# Mutations of a nanobody against an ABC transporter domain-containing protein

The target is an ABC transporter domain-containing protein from Micromonosporaceae.

Target sequence: MTPLLHARGITVRYGSLAALDGVDLRIADGERHALIGPNGAGKTTLLDVLGGRTRSGGGRVWLAGRDVTRLGPAARARRGIGRIHQRPAVWSTLTATENVLVAALPHAVRPAGWRPGARRRAAEHTAAALLARVGLGKLGATPAGQLAHGQRRQLEIAVALAGRPRLLLLDEPAAGLSAAEVGRLAEFLRVLPRAVGVLLVEHRLDLVYALCDTVTVLRDGRTLATGTPAEIRASGPVRQAYAEGVA

Starting nanobody, numbered sequentially rather than by an antibody scheme: QVQLVESGGSLVQPGGSLRLSCAASGRTSIIDVVGWFRQAPGKEREFVAAISWRDGITNYADSAKGRFTLSRDNTKNTVYLQMNSLKPDDTAVYYCAAALIYLGSTEERWFSYWGQGTQVTVSS

Computed backbone of the complex, before any changes:
């Protein structure tokens, strides 16, 4: 079975430092895959390589069987990579609805009984539904720059999903969220259709163990272990890596 | 969480009409869209039509336009597919499906809950 995402031998150097040193990763179609590890393990660098923001010095990336190694972020997005960053990337002067609409409009399906503007109205329906699902249903007319940090995170997730990704890259999506907001995020990820695979970088291992099928652990730019949540939870080497890296 | 039960499949003559029903139960408040797919023998399952649970906006495959009409009954949590001018090519098992997050895609992988199917046969 061909994986949705396959990264092989990914190497990234900053001067003499190998931020990634021969990292492998495989994600099946619809899989919820967690990427964990101590601070400085290379997690964000790997997401940057997979999203096309950072060029690897070595290795290859395939998306849906196609080599995308040399493609930039926009080309990977067109092939189904949706990404949120650690810092939300939304248009501050546009409303929440307008942010989602920009992402949804290329994929809008015209409803029966075509009229002028039917494509835009379909995209507006999608935007309203996504905003409601992430907990922003009452804030559609609010400029994104006026949203609180947690609300901007929720908006970024809605924007990424509006692009109908095959794989959603989530870089610490729970960071800075209240307990109620984390609960909404977890439920959203739980109900997300298997049409969308997820690569989740999180420090919250309770989320990882509750939501993900497979866990990959990075240490010092290398893969330490890959397995089910139960296997990783039981792993002595993984516990040791966290004890040494995080007191 | 959500259960879907189709009914109304039967044998009909070419040119005839048939009404399929899809009854939803369980946590129906989380449904965004209910759709119909069909699978003829030896073929892949294909999209037929979908209707938004909340606002009734419909989307039809080209093969269904002009002949099939979706409607819903909010009081019974039921979606209906009225099929008119039936042709032998319409012979298939018809499946009801629900999407919890619907982005306008006709691909079945966006639909999270499925019924068991109801057989429609069009022959003389």
């Amino acid at each position: 079975m061909t994986p949705l995402l396959h990264a092989r031998g990914i190497t990234v150097r900053y001067g003499s430092l190998a931020a990634l040193d021969g990292v492998d990763l495989r994600i099946a179609d619809g899989e919820r895959h967690a990427l964990i590890g101590p601070n400085g393990a290379g997690k964000t660098t790997l997401l940057d390589v997979l999203g096309g923001r950072t060029r690897s010095g070595g290795g290859r990336v395939w998306l849906a069987g196609r080599d995308v190694t040399r493609l930039g972020p926009a080309a990977r997005a067109r092939r189904g990579i949706g990404r949120i960053h650690q810092r939300p990337a939304v248009w501050s002067t546009l409303t929440a609805t307008e942010n989602v609409l920009v992402a949804a409009l290329p994929h809008a399906v015209r409803p029966a009984g075509w009229r002028p503007g039917a494509r835009r109205r379909a995209a507006e329906h999608t935007a309203a539904a996504l905003l409601a699902r992430v907990g922003l249903g009452k804030l559609g007319a609010t400029p994104a720059g006026q949203l609180a940090h947690g609300q901007r995170r929720q908006l970024e997730i809605a924007v990424a999903l509006a692009g109908r990704p095959r794989l959603l890259l989530l870089d610490e999506p729970a960071a800075g969220l209240s307990a109620a907001e984390v609960g909404r995020l977890a439920e959203f990820l739980r109900v997300l259709p298997r049409a969308v695979g997820v690569l989740l970088v999180e420090h919250r291992l309770d989320l990882v163990y509750a939501l993900c099928d497979t866990v990959t652990v990075l240490r010092d730019g290398r893969t330490l272990a890959t397995g089910t949540p139960a296997e990783i939870r039981a792993s002595g080497p993984v516990r040791q890596a966290y004890a040494e890296g995080v007191a | 969480q959500v259960q879907l039960v189709e009914s109304g499949g039967s044998l009909v003559q070419p040119g005839g009409s048939l009404r399929l029903s899809c009854a939803a139960s369980g946590r129906t408040s989380i449904i965004d869209v209910v759709g119909w797919f069909r699978q003829a023998p030896g073929k892949e399952r294909e999209f037929v039509a979908a209707i938004s649970w909340r606002d009734g906006i419909t989307n039809y495959a080209d093969s269904a336009k002009g002949r099939f009409t979706l409607s819903r009954d909010n009081t019974k949590n039921t979606v209906y597919l009225q099929m008119n001018s039936l042709k032998p090519d319409d012979t298939a098992v018809y499946y009801c499906a629900a999407a919890l997050i619907y982005l306008g895609s006709t691909e079945e992988r966006w639909f999270s809950y499925w019924g068991q199917g109801t057989q429609v046969t069009v022959s003389s």

All structures and effects on binding described here come from computation, not experiment.

## Arg109→Val

Predicted affinity falls sharply when the nanobody's Arg109, in CDR3, becomes valine. The arginine lies against target Ala195 and hydrogen-bonds to its backbone, despite the nearby positive charge of target Arg166. The candidate has no reliable bound structure, but a short, nonpolar valine plausibly lacks the reach and polarity this site favors.

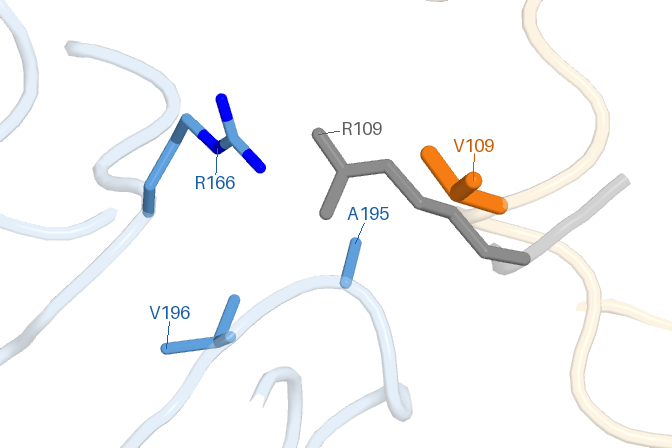
Arg109→Val beside target Arg166, Ala195 and Val196, with the old side chain gray, the new one orange and target residues blue. Here and below, any dashes link polar atoms that lie close in one sampled model; the text follows the consensus of the predictions, so the two can differ.

## Ile30→Tyr, Gly104→Phe and Ser112→Ala

Together these mutations lower predicted affinity. In the starting design, Ile30 of CDR1 makes a backbone hydrogen bond to target Arg133. In CDR3, Gly104 grazes target Val109 and Arg164, and Ser112 grazes target Pro193. Two new aromatic rings may crowd the interface, though the candidate's placement is too uncertain to tell.

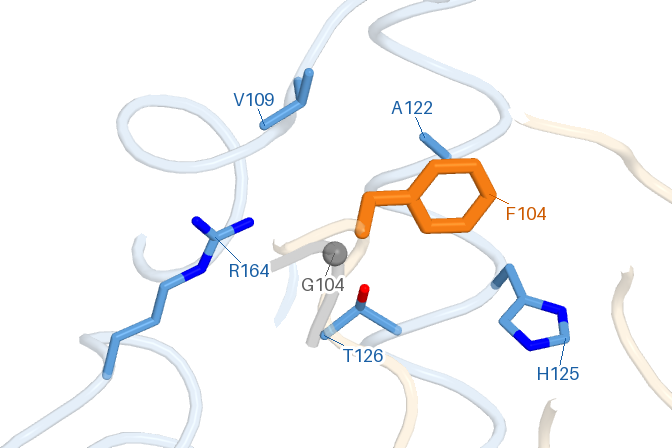
Gly104→Phe with target Val109, Thr126 and Arg164.

## Asp32→Tyr, Ser52→Asp and Ser112→Asp

This candidate shows a large fall in predicted affinity. The original residues make only marginal contact: Asp32 (CDR1) with target His125 and Ala129, Ser52 (CDR2) with His125, and Ser112 with Pro193. No dependable complex emerges, and such light contacts do not explain the loss.

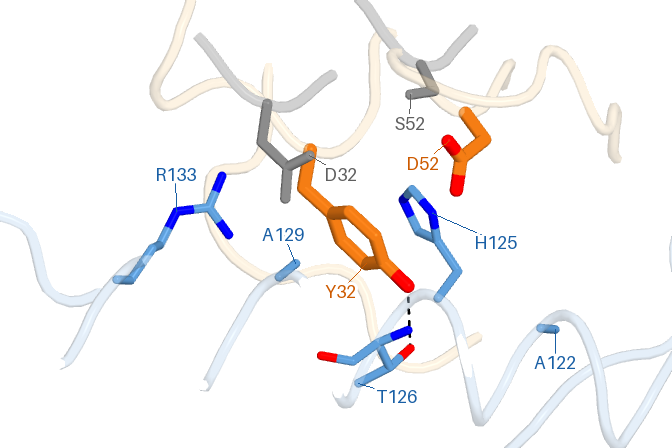
Asp32→Tyr and Ser52→Asp with target His125, Ala129 and Arg133.

## Asp32→Lys, Gly104→Ala and Ser105→Thr

Predicted affinity drops steeply. Ser105 of CDR3 originally rests against target Arg164, which Gly104 also brushes. Both positions gain a methyl group, while position 32 turns positive near target Arg133. Crowding or repulsion could be responsible, but the binding geometry is unresolved.

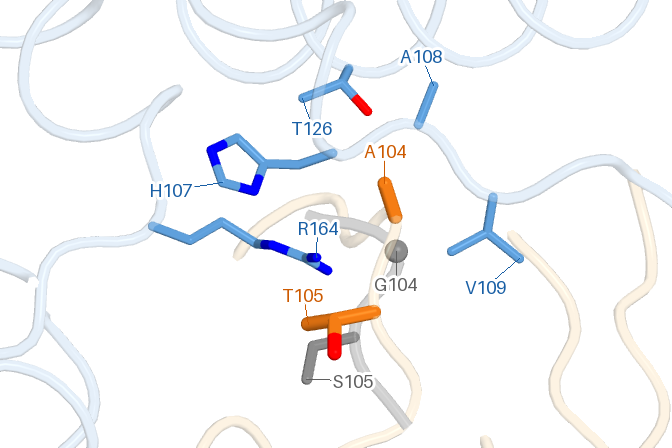
Gly104→Ala and Ser105→Thr, overlaid on the earlier design's pose, with target Val109, Thr126 and Arg164.

## Thr58→Val

Predicted affinity holds about level. Thr58 of CDR2 only skims target Pro111 and Ala112, and the similarly shaped valine makes no persistent contact. The hydroxyl appears to contribute little, and the starting nanobody remains the best design so far.

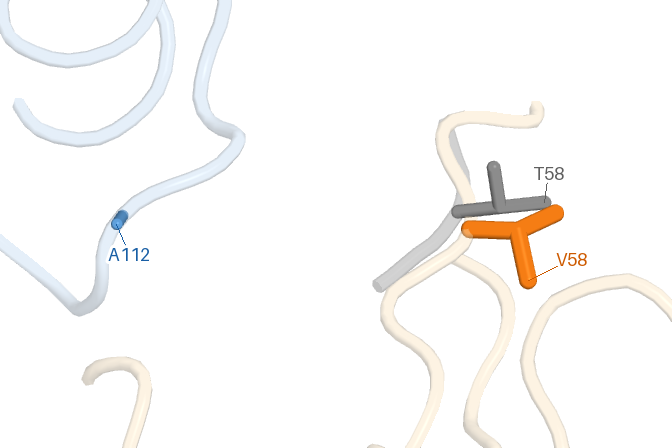
Thr58→Val beside target Ala112.

## Ile30→Ser, Asp55→Gly and Leu100→Val

These mutations leave predicted affinity essentially unchanged. The backbone hydrogen bonds from positions 30 and 100 to target Arg133 fade to light contact, as does the packing of position 100 (CDR3) against target Val191. Gly55 (CDR2) loses the aspartate's hydrogen bond to target His125, and the nanobody's Ile101 slips from target Leu192 and Pro193. These interactions seem dispensable in this combination, but the candidate is not kept.

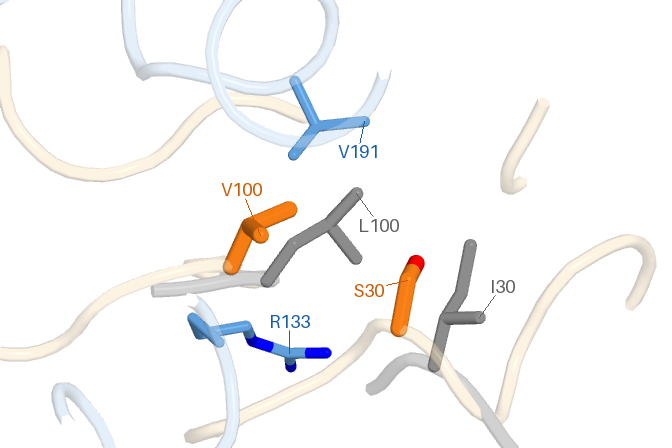
Leu100→Val and Ile30→Ser with target Arg133 and Val191.

## Arg27→Val, Asp55→Glu and Gly104→Arg

A large fall in predicted affinity follows. Arg27 of CDR1 had lightly touched target Glu187, and Asp55 had hydrogen-bonded to target His125. Arginine at 104 introduces bulk and positive charge near target Arg164, a possible liability, although no trustworthy complex is available to confirm it.

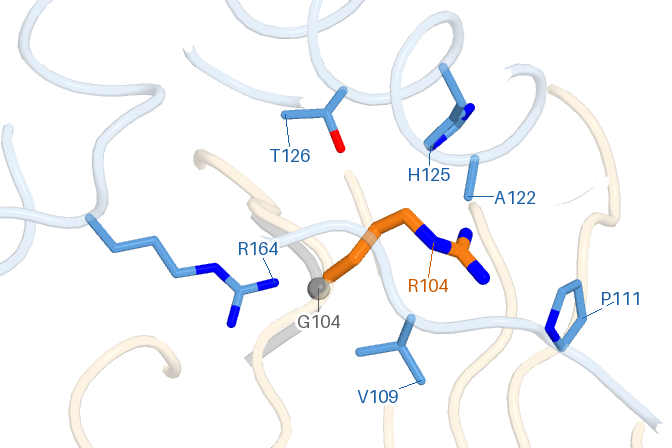
Gly104→Arg with target Val109, Thr126 and Arg164.

## Asp55→Asn, Thr58→Ile and Gly104→Pro

Predicted affinity scarcely moves. Asn55 retains only a trace of contact with target His125, and Ile58 has no stable partner. Pro104, however, meets target Thr126 and forms a backbone hydrogen bond with Arg164, so glycine is not indispensable here.

Elsewhere, the nanobody's Asp32 gains a salt bridge to target Arg133, while its Arg54 settles against target Ala129, close to the like charge of Arg133. Its Ile101, Leu103 and Ser105 lose packing with target Pro193, Leu161 and Arg164, respectively. Gains and losses may cancel, and the starting design is retained.

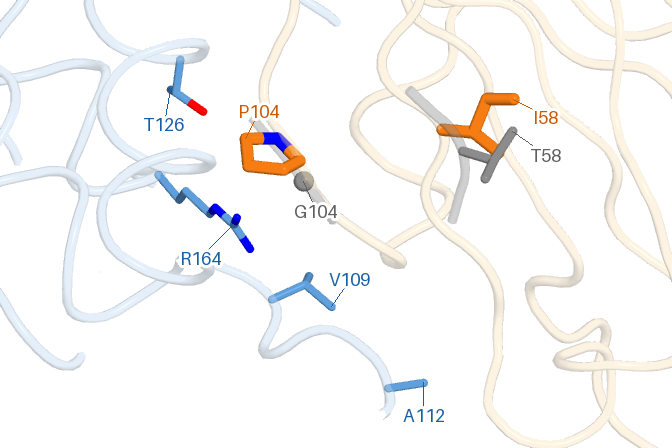
Gly104→Pro and Thr58→Ile with target Ala112, Thr126 and Arg164.

## Asp55→Gly and Ile101→Trp

The pair lowers predicted affinity. Ile101 of CDR3 normally nestles in a largely hydrophobic pocket formed by target Arg133, Leu161, Phe188, Leu192 and Pro193. The candidate cannot be placed reliably. Since Asp55→Gly was tolerated in an earlier combination, the bulky tryptophan is the likelier cause.

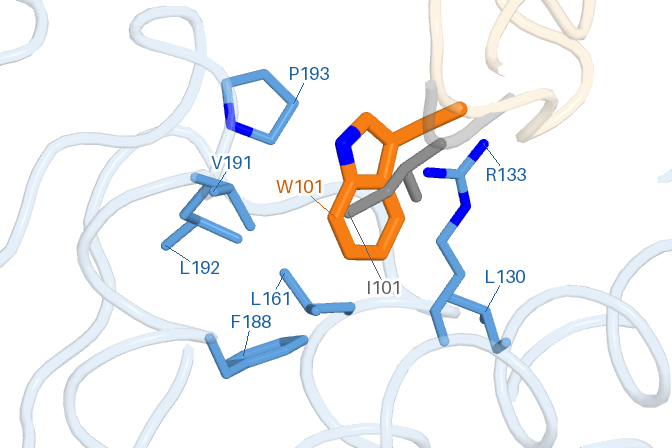
Ile101→Trp among target Arg133, Leu161, Phe188, Leu192 and Pro193.

## Asp55→Ile and Ile101→Ala

Here predicted affinity falls a long way, and the binding mode is undefined. Isoleucine cannot reproduce the side-chain hydrogen bond from Asp55 to target His125, and alanine would leave much of the Ile101 pocket empty. Either could contribute.

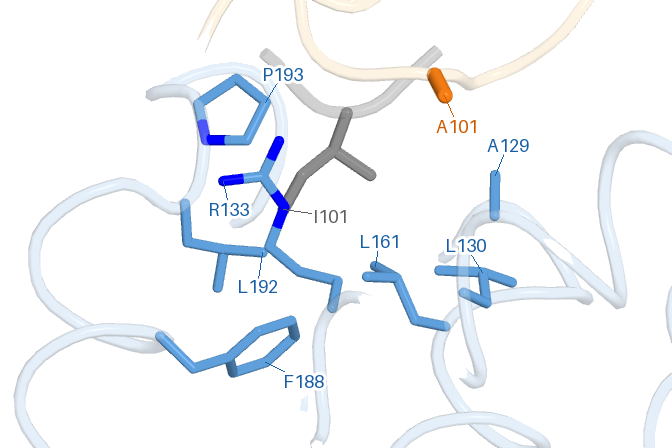
Ile101→Ala, overlaid on the earlier design's pose, with target Leu161, Phe188 and Leu192.

## Ile101→Trp

On its own, tryptophan sends predicted affinity down sharply and leaves no credible complex. The space that isoleucine fills between target Leu161, Phe188 and Leu192 is probably too tight for a rigid double ring.

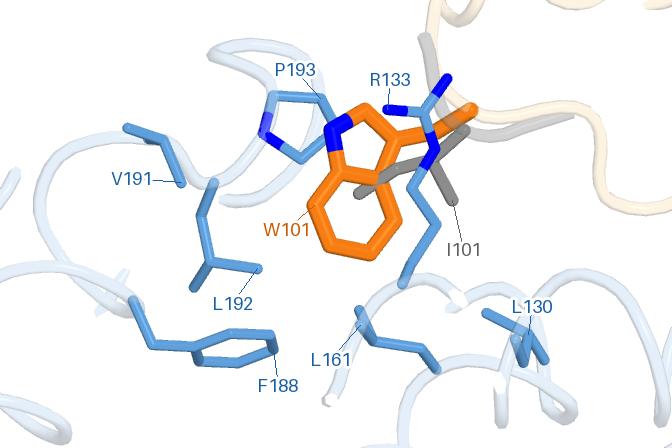
Ile101→Trp with target Leu130, Leu161, Phe188 and Leu192.

## Ile101→Ala

Alanine alone also causes a large fall in predicted affinity, again without a settled binding mode. A methyl group presumably cannot reach the pocket walls that isoleucine touches. With both larger and smaller residues disfavored, the pocket appears to select for fit as well as hydrophobicity.

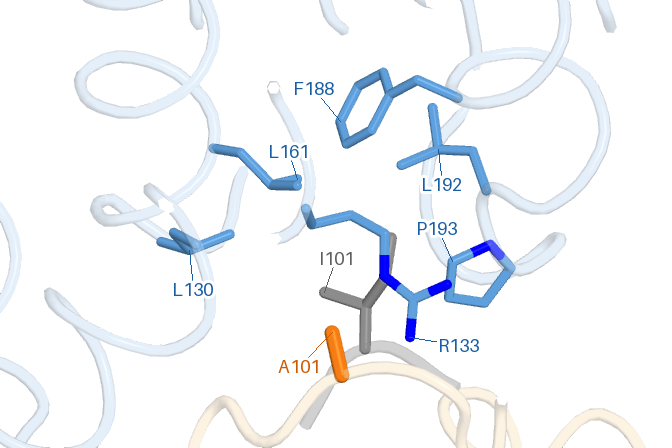
Ile101→Ala, overlaid on the earlier design's pose, with target Arg133, Phe188 and Pro193.

## Ile30→Gln, Asp32→His and Gly104→Val

Predicted affinity is much lower for this candidate, whose position on the target is uncertain. Two mutations alter CDR1 near target Arg133 and His125. The third puts a β-branched residue at 104, which might strain CDR3 beside target Arg164, but their effects cannot be separated.

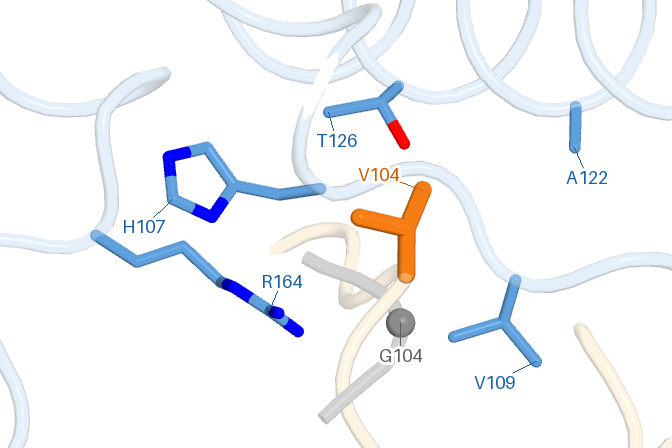
Gly104→Val, overlaid on the earlier design's pose, with target Val109, Thr126 and Arg164.

## Asp55→Ser, Ile101→Phe and Ser105→Asp

Predicted affinity falls. Position 55 shortens beside target His125, position 105 becomes acidic beside target Arg164, and the Ile101 pocket is offered a flat ring. No convincing complex results. A poor fit for phenylalanine would agree with the tryptophan result, though this candidate does not isolate it.

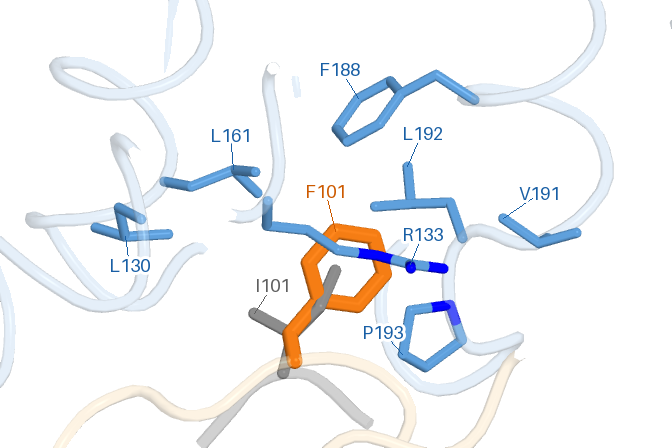
Ile101→Phe among target Leu161, Phe188, Leu192 and Pro193.

## Leu103→Ile

Predicted affinity rises with this CDR3 mutation, making the candidate the best design so far. Like leucine, isoleucine lies against target Leu130 and Arg164 and keeps a backbone hydrogen bond to Arg164, but it gives up contact with target Leu161.

The nanobody's Tyr102 now rests on target His125 and Thr126, and its Asp32 forms a salt bridge with target Arg133. Meanwhile, Ile101 leaves target Pro193, Arg109 loses its hydrogen bond to target Ala195, and Trp110 loses its packing there. Moving the side-chain branch closer to the backbone may reseat the loop more favorably against the His125 helix.

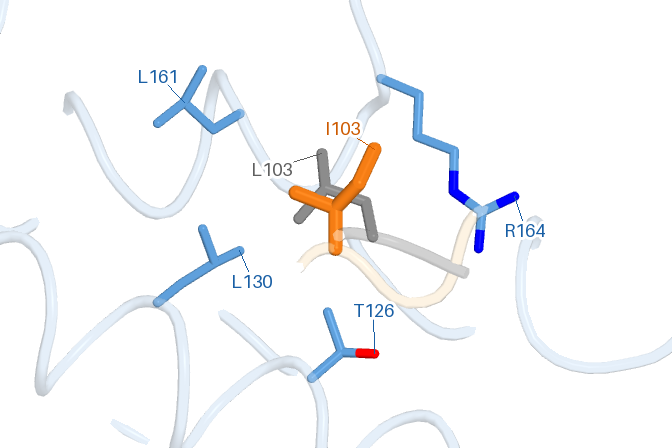
Leu103→Ile with target Thr126, Leu130, Leu161 and Arg164.

## Asp32→Ala, Arg54→Ile and Leu100→Pro

Added to Leu103→Ile, these mutations raise predicted affinity again, and all three are carried forward. Pro100 preserves the backbone hydrogen bond to target Arg133 and adds packing against target Pro193, which Ile101 also regains. Ala32 forfeits the salt bridge to Arg133, while Ile54 makes no lasting contact where arginine had brushed target Ala129 and Ala132.

Proline may stiffen CDR3 in a suitable shape, and removing Arg54 may ease repulsion from Arg133. No single mutation can be credited, but the salt bridge is evidently expendable here.

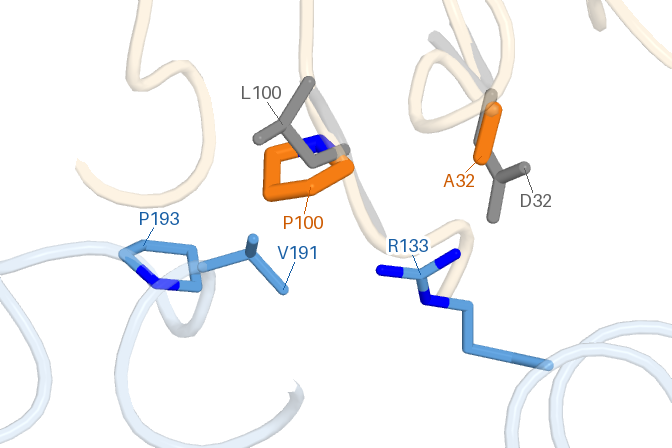
Leu100→Pro and Asp32→Ala with target Arg133, Val191 and Pro193.

## Asp55→Gly and Ser105→Gln

Predicted affinity rises over the best design so far, and both mutations are kept. Their own contacts weaken: Gly55 merely grazes target His125 in place of a hydrogen bond, and Gln105 grazes target Arg164 where serine had packed.

The nanobody's Arg109 and Trp110 recover their interactions with target Ala195, and Ile103 takes over from Tyr102 against target Thr126. Gly104 and Arg109 lose hydrogen bonds to target Arg164. The benefit may therefore be indirect, through a shift in CDR3, and the contacts do not reveal which mutation matters.

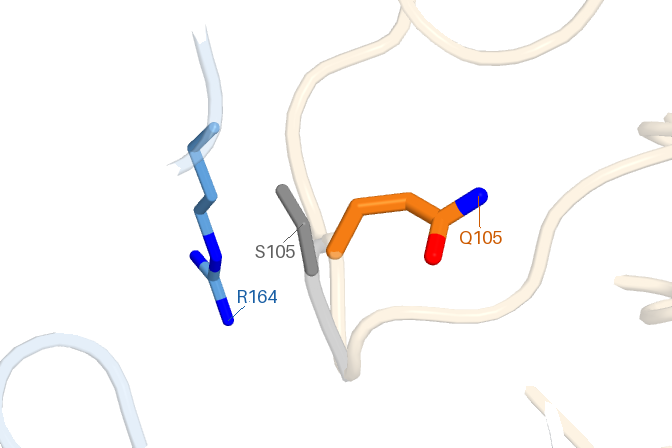
Ser105→Gln beside target Arg164.

## The final design

The best design overall combines Asp32→Ala, Arg54→Ile, Asp55→Gly, Leu100→Pro, Leu103→Ile and Ser105→Gln. Its predicted affinity is far above that of the start, although confidence in the modelled interface is only moderate.

Final sequence: QVQLVESGGSLVQPGGSLRLSCAASGRTSIIAVVGWFRQAPGKEREFVAAISWIGGITNYADSAKGRFTLSRDNTKNTVYLQMNSLKPDDTAVYYCAAAPIYIGQTEERWFSYWGQGTQVTVSS

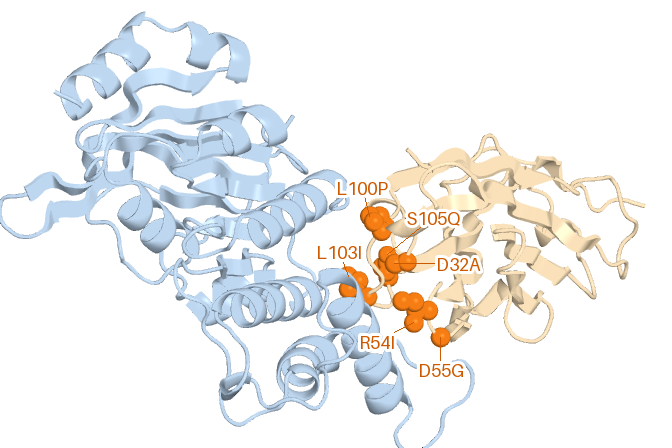
The final complex, with the target pale blue, the nanobody pale orange and the side chains that differ from the start as orange spheres.

## What the target wants from a binder

The predictions favor an interface carried by CDR3. Position 101 calls for a medium-sized aliphatic side chain, isoleucine among those tried, against target Arg133, Phe188 and Pro193. At 103, isoleucine is preferred to leucine, lying on target Thr126, Leu130 and Arg164. Proline suits position 100, beside target Val191 and Pro193. Backbone hydrogen bonds from 100 and 103 secure target Arg133 and Arg164.

Position 109 favors the long, charged arginine, which in the final model reaches target Asp29 and the Ala195 backbone. The aromatic Tyr102 and Trp110, neither of which was varied, cover target His125 and Ala129 and the Pro193–Val196 loop, respectively. At the edges, the nanobody's CDR2 meets target His125, and its Arg27 pairs with target Glu187.

The predictions argue against alanine or tryptophan at 101 and valine at 109. With less certainty, because they were only tried in combinations, they also discourage phenylalanine at 101 and residues other than glycine or proline at 104. Acidic side chains at 32 and 55 need not be preserved, which suggests that the fit of CDR3 matters more than those polar contacts.